The target is a bacterial RNA-binding S4 domain-containing protein.

Target sequence: MSGGDGQRLDKWLWHARFARTRTAAQRLIATGSVRVNREKVLSSSRLVRPGDVLTLALGRGVRIVHVLAVAERRSSAEQAALLFSEHVPAGASPPAEFRPHGSADRSGARSAATGDPED

Starting binder: SEEEEELEEIIRSIIRYYGPEFRALKERLRKKGLSKREILDGLMDAVDDYYEAEEAAKKKKKQ

In silico complex, binder last:
């Protein structure tokens, strides 16, 4: 317990693969995009430990994660997934007004063309 | 600036994911003249409140 009391927030985000580099993790923290147990944290050296709840405002979404463990190294994506569990809000959804009927039709024409026969 | 562009992208992402109540909140904060960082703060408060409400509902179910 005493020797593994916590890990620096920037390291943890990097090890858990919420950031591609440690510098990216530090930048995420500096913009006020990370909270630990509802507290906005601006210091990359803030310690996090198992049991903490993080709110991460990432460039493509917001994620709420529970810290399950800390790791000594940045490992595979499979190992990184063992460091946290994610809470998915039940009521969160894109606004209906921002989901035009042809969104998958028009914007997905380039990428969704292969999915036709599977549904 | 690049920092402001990053904040704007994050704010837009929250609104897209959480919907019209968050858009309304962002607009209220913008009209009050708050900075982009202050707006992100308010939106993150709302996200945390949303999470707590869901956790409280789960505990109520457990009783």
């Amino acid at each position: 317990m005493s020797g593994g009391d916590g890990q620096r927030l920037d390291k943890w985000l990097w090890h858990a693969r919420f950031a591609r580099t440690r510098t990216a993790a530090q930048r995420l923290i500096a913009t006020g995009s990370v909270r630990v147990n509802r507290e906005k944290v601006l210091s990359s050296s803030r310690l996090v430990r198992p049991g903490d709840v993080l709110t991460l405002a990432l460039g493509r979404g917001v994620r709420i994660v529970h810290v399950l463990a800390v790791a000594e190294r940045r490992s595979s994506a499979e190992q990184a997934a063992l460091l946290f569990s994610e809470h998915v809000p039940a009521g969160a959804s894109p606004p209906a007004e921002f989901r035009p009927h042809g969104s998958a039709d028009r914007s997905g024409a380039r990428s969704a063309a292969t999915g036709d026969p599977e549904d | 600036s690049e920092e402001e562009e990053e904040l704007e992208e994050i704010i837009r992402s929250i609104i897209r994911y959480y919907g019209p109540e968050f858009r309304a909140l962002k607009e209220r904060l913008r009209k009050k003249g708050l900075s982009k960082r202050e707006i992100l703060d308010g939106l993150m408060d709302a996200v945390d409140d949303y999470y707590e409400a869901e956790e409280a509902a789960k505990k109520k179910k457990k009783q």

Every structure and outcome here reflects a computed view of the interface, not a laboratory measurement.

## Variant 1: D48Y

Predicted affinity for the target improves after D48Y. On the binder's third helix, aspartate forms a salt bridge with target R35, hydrogen-bonds to T55 and lies against R38. Tyrosine keeps only the R38 contact, where an aromatic ring may suit the arginine side chain. The pose also shifts, bringing the first helix against target L58 and R60, so the gain may not be purely local. This becomes the running best.

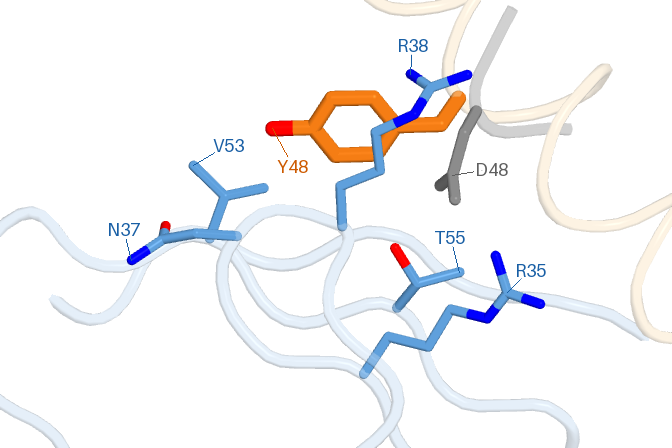
D48Y near target R35, R38 and T55, with the old side chain gray, the new one orange and target residues blue. Only one of the repeated predictions is pictured each time, with dashes for its possible hydrogen bonds; only those that persist from model to model count as bonds in the text.

## Variant 2: M44I

With M44I, predicted binding is essentially unaffected. Methionine reaches from the third helix across target strand residues R35, T55 and A57, while the shorter, branched isoleucine meets only R35. The extra reach seems dispensable here, and M44 stays.

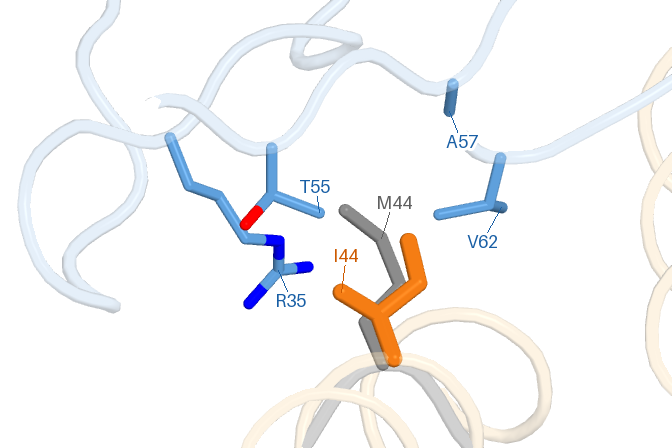
M44I beside target R35, T55, A57 and V62.

## Variant 3: E55N+K58R

E55N+K58R destabilizes the modelled complex. Late in the third helix, binder E55 hydrogen-bonds to target H87 and binder K58 grazes it. Neither replacement holds a steady contact, and the shifted pose also pulls binder E54 off H87. A looser hold on that histidine may explain the loss, but the changes cannot be judged separately. Both are dropped.

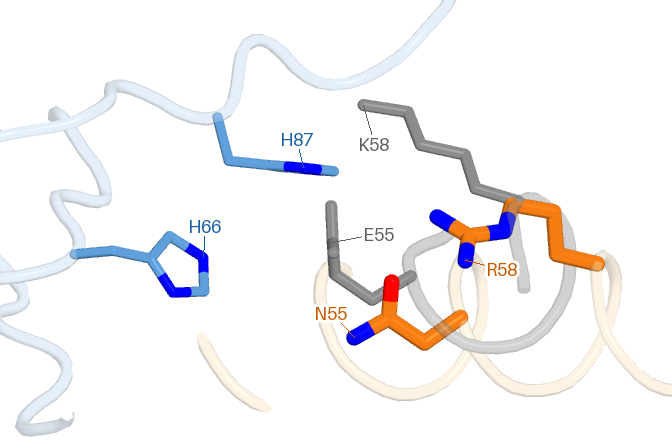
E55N+K58R near target H66 and H87.

## Variant 4: M44E

Predicted affinity is about the same after M44E. Glutamate gives up methionine's contacts with target T55 and A57, but still lies against R35 and adds a salt bridge to it. Charge pairing may offset the lost packing. The running best keeps M44.

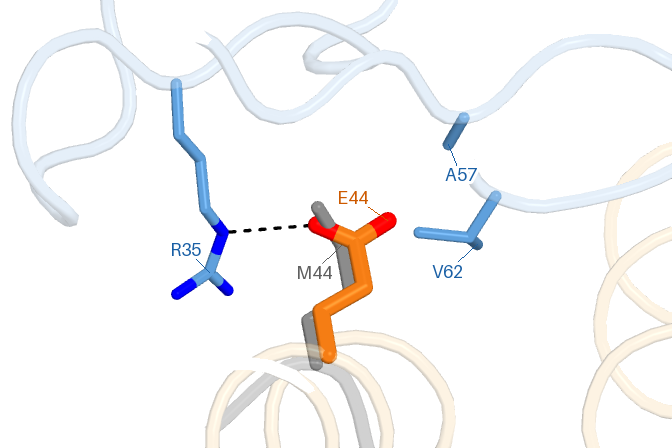
M44E beside target R35, A57 and V62.

## Variant 5: M44L+Y51H

For M44L+Y51H, predicted binding suffers badly. Leucine keeps target R35 and A57 and trades T55 for V62. Further along the third helix, Y51 fills a patch formed by target V53, I64, H66 and H87, hydrogen-bonding to H66. The smaller histidine loses V53 and H66 and bonds to H87 instead, and the pose moves. Since position 44 has tolerated other residues, Y51H is the likelier cause, though this pair cannot establish that. Neither is kept.

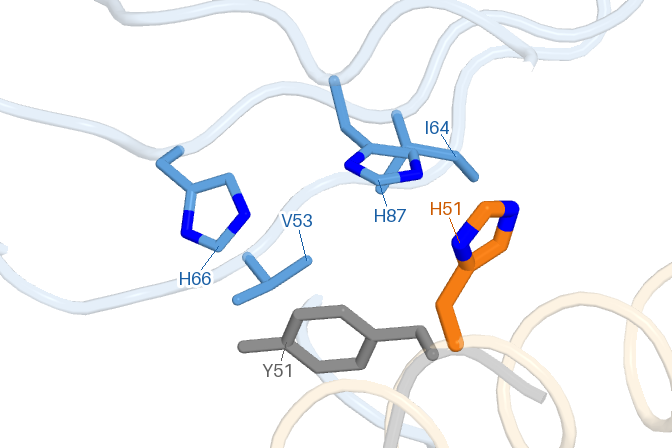
Y51H among target V53, I64, H66 and H87.

## Variant 6: I10R+E52A

The modelled complex is less stable with I10R+E52A. On the first helix, I10 rests against target A57, L58 and G59; arginine retains only A57, adding a hydrogen bond to its backbone. On the third helix, alanine removes E52's salt bridge to target R38. The pose shifts, and binder S13 loses its bond to the target R60 backbone. Lost nonpolar packing, lost charge pairing or both could be responsible, and the pair is set aside.

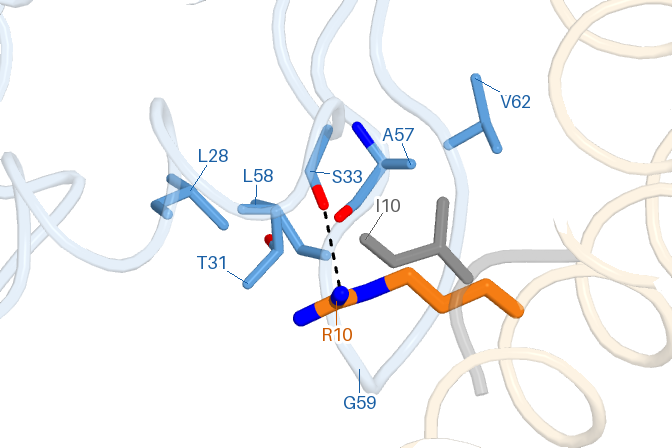
I10R near target A57, L58, G59 and V62.

## Variant 7: Y51A

Predicted affinity falls after Y51A. Alanine still touches target I64 and H87 but cannot reach V53 or H66, and the hydrogen bond to H66 disappears. The binder shifts, losing its E52 salt bridge to target R38. This single change suggests that the patch needs tyrosine's bulk, its hydroxyl or both. Y51 stays.

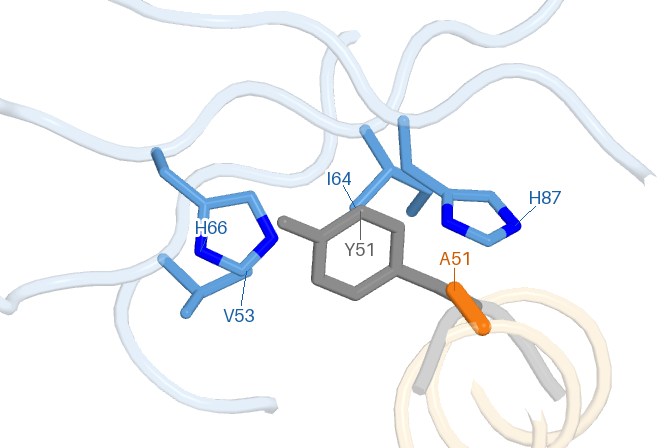
Y51A facing target V53, I64, H66 and H87.

## Variant 8: E2P+S13N

With E2P+S13N, predicted binding improves. Binder position 2 has no steady target contact before or after, though proline is often well accommodated at the start of a helix. Further along that helix, serine's hydrogen bond to the target R60 backbone gives way to asparagine resting against R60. A better fit to this loop is plausible, but the contacts do not show which change helps. Both enter the running best.

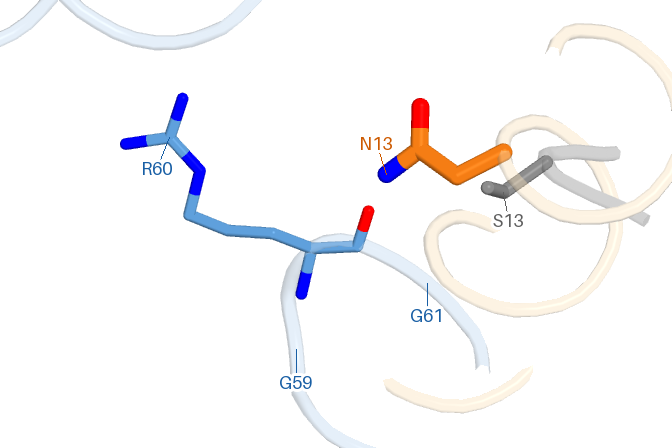
S13N beside target G59, R60 and G61.

## Variant 9: Y50R

Y50R leaves the predicted stability of the complex about where it was. On the third helix, tyrosine lies against target P89 and hydrogen-bonds to the A90 backbone. Arginine preserves the bond without the packing, so the ring's contact with proline appears to add little. Y50 is retained.

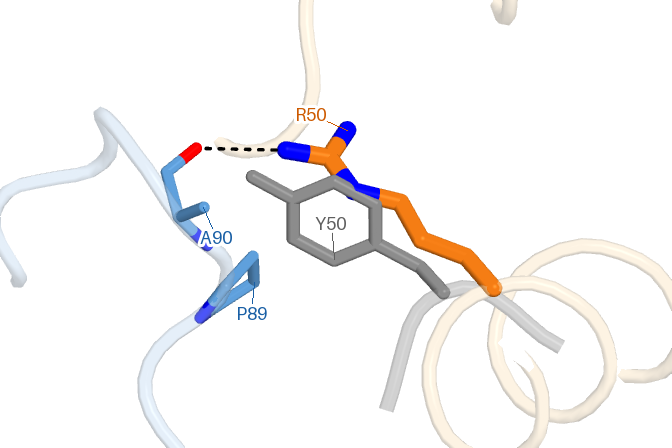
Y50R near target P89 and A90.

## Variant 10: I14T

Predicted affinity rises sharply after I14T. Isoleucine on the first helix simply packs against target V62. Threonine, also branched, keeps that contact and adds a hydrogen bond to the V62 backbone, probably satisfying an exposed polar group on the strand.

Binder Y17 also moves from target P94 and P95 to R63, and binder M44 gains target S33 and V62. Binder E55 loses its bond to target H87, so that bond is apparently not essential. This is the new running best.

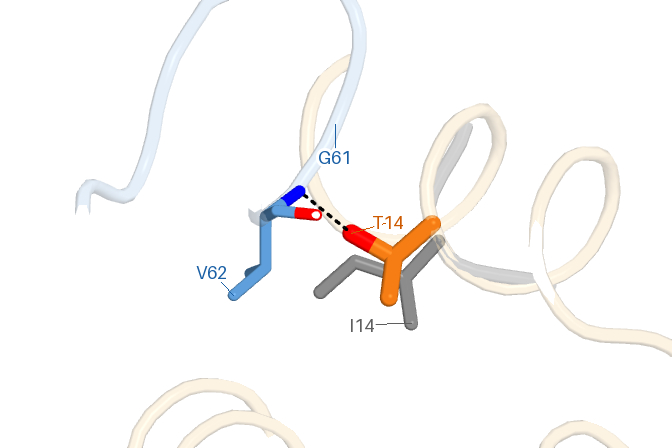
I14T beside target G61 and V62.

## Variant 11: M44R+Y48H

For M44R+Y48H, predicted binding is much weaker. Arginine keeps most of methionine's packing and hydrogen-bonds to the target G32 backbone, but brings a positive charge close to target R35 and K40. Histidine at binder position 48 keeps target R38 and adds I64. Meanwhile, binder D41 loses its backbone hydrogen bond with target R35, and binder L40 leaves target A57. Charge repulsion is a reasonable explanation, although the histidine may contribute. Both changes are dropped.

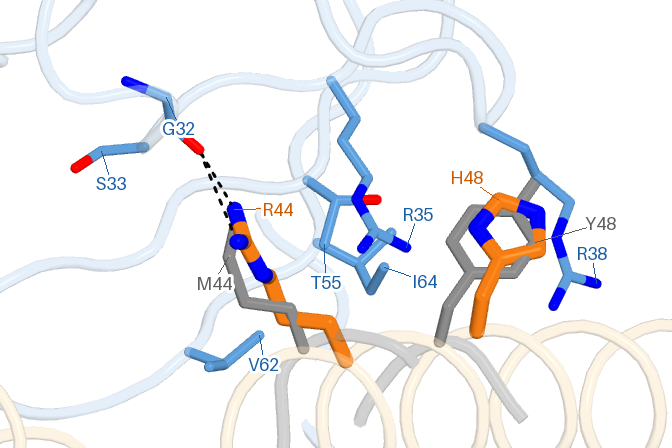
M44R+Y48H near target G32, R35, R38, T55 and I64.

## Variant 12: D45Y

D45Y greatly destabilizes the modelled complex. From the third helix, aspartate forms salt bridges with target R35 and R38. Tyrosine cannot pair with these charges, and in an altered pose it meets target P89, P94 and the A90 backbone instead. Binder D41 again loses its backbone bond with target R35. The acid seems to help hold the helix in register, so D45 stays.

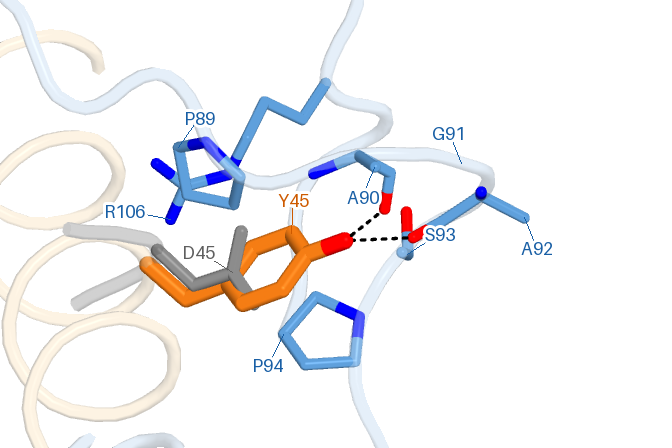
D45Y near target P89, A90 and P94.

## Variant 13: R37N+E54S

Predicted affinity barely moves after R37N+E54S. Both sit on the third helix. Asparagine loses R37's hydrogen bond to the target T31 backbone. Serine only brushes target H87, whereas E54 bonds to H87 and the A90 backbone and rests against P89 and A90. Binder Y50 picks up a bond to target A90, which may partly compensate. The running best stands.

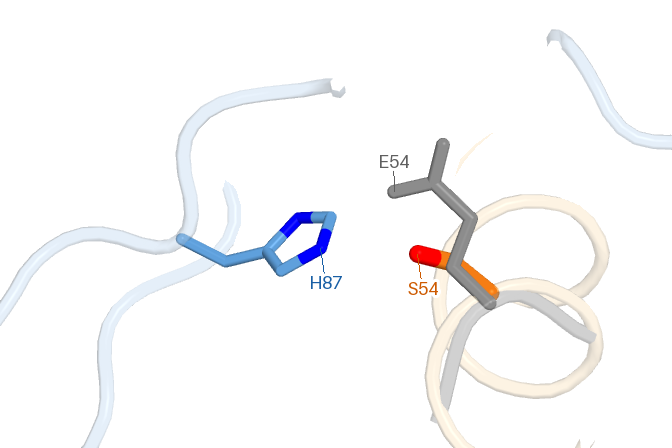
E54S beside target H87.

## Variant 14: K36L

With K36L, predicted binding is effectively unchanged. Neither lysine nor leucine at this third-helix position makes steady contact with the target, consistent with the neutral result. K36 remains.

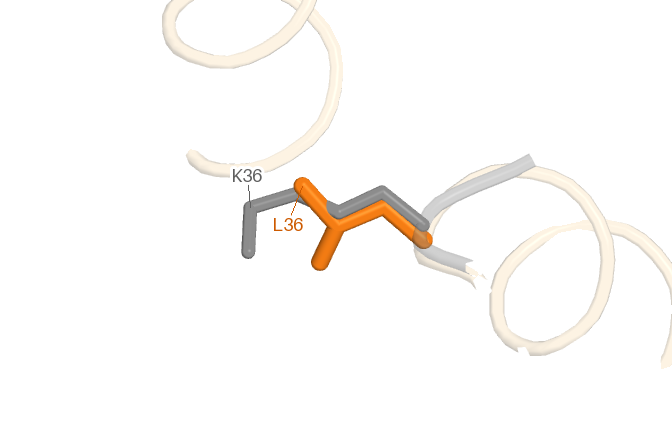
K36L, with no target residue close enough to draw.

## Variant 15: R37T

The modelled complex is about as stable with R37T as without it. Threonine lacks arginine's reach and loses the hydrogen bond to the target T31 backbone. Tested alone, that bond appears expendable. The change is not carried forward.

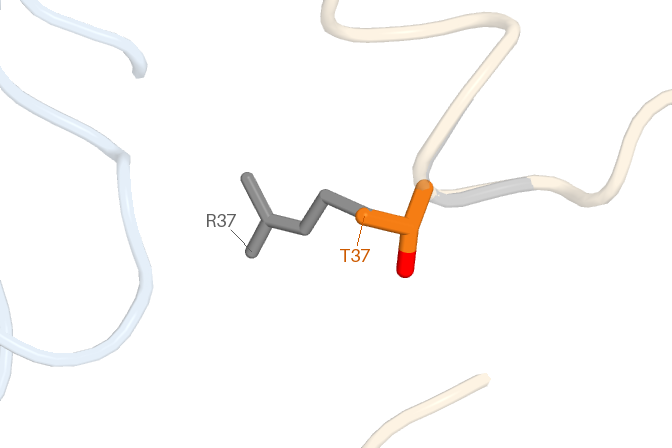
R37T, with no target residue near enough to show.

## Variant 16: R23L+D41N

Predicted affinity holds roughly level after R23L+D41N. Binder position 23, on the second helix, has no steady target contact with either residue. Asparagine at binder position 41 loses the salt bridges to target R35 and K40 but preserves the backbone hydrogen bond with R35. The charge here seems dispensable, at least in this pairing. Neither change is adopted.

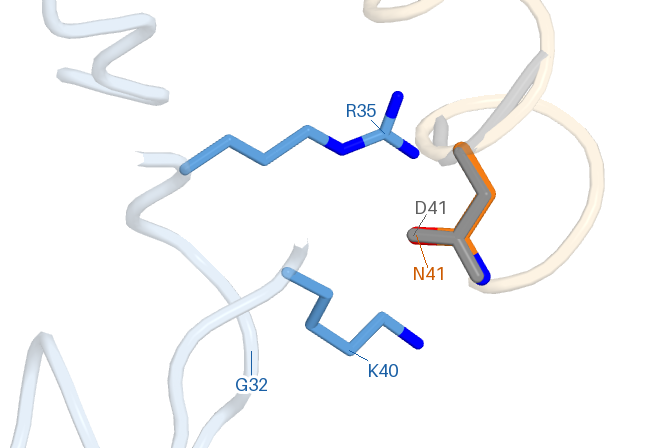
D41N near target G32, R35 and K40.

## What the predictions favor

The best design is variant 10, carrying E2P+S13N+I14T+D48Y. Its predicted binding is far better than the starting binder's, and its interface is modelled with confidence.

Final binder: SPEEEELEEIIRNTIRYYGPEFRALKERLRKKGLSKREILDGLMDAVYDYYEAEEAAKKKKKQ

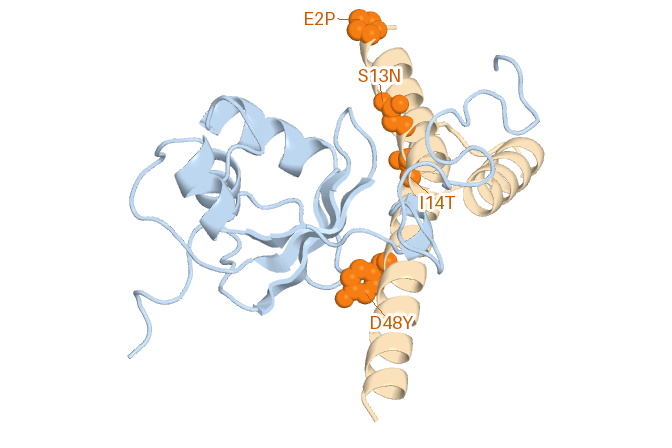
The whole final complex, with the target pale blue, the binder pale orange and side chains that differ from the start as orange spheres.

On the binder's first helix, the predictions favor threonine at 14, which both packs against target V62 and bonds to its backbone. Nonpolar I10 and polar N13 fit along the target's A57 to G61 stretch, although each was tested only alongside another change.

On the third helix, they favor tyrosine at 51 to fill the target's V53, I64, H66 and H87 patch, and aspartate at 45 to pair with target R35 and R38. At 48, tyrosine against target R38 does better than aspartate, so the basic surface does not call for an acid everywhere. Binder position 44 accepts methionine, isoleucine or glutamate, and positions 23, 36, 37, 41, 50 and 54 tolerate the replacements tried.

The predictions argue against shrinking binder Y51 or swapping D45 for a bulky uncharged residue. More tentatively, they discourage a positive charge at binder position 44, next to target R35 and K40, and changes that disturb the backbone hydrogen bond between binder position 41 and target R35.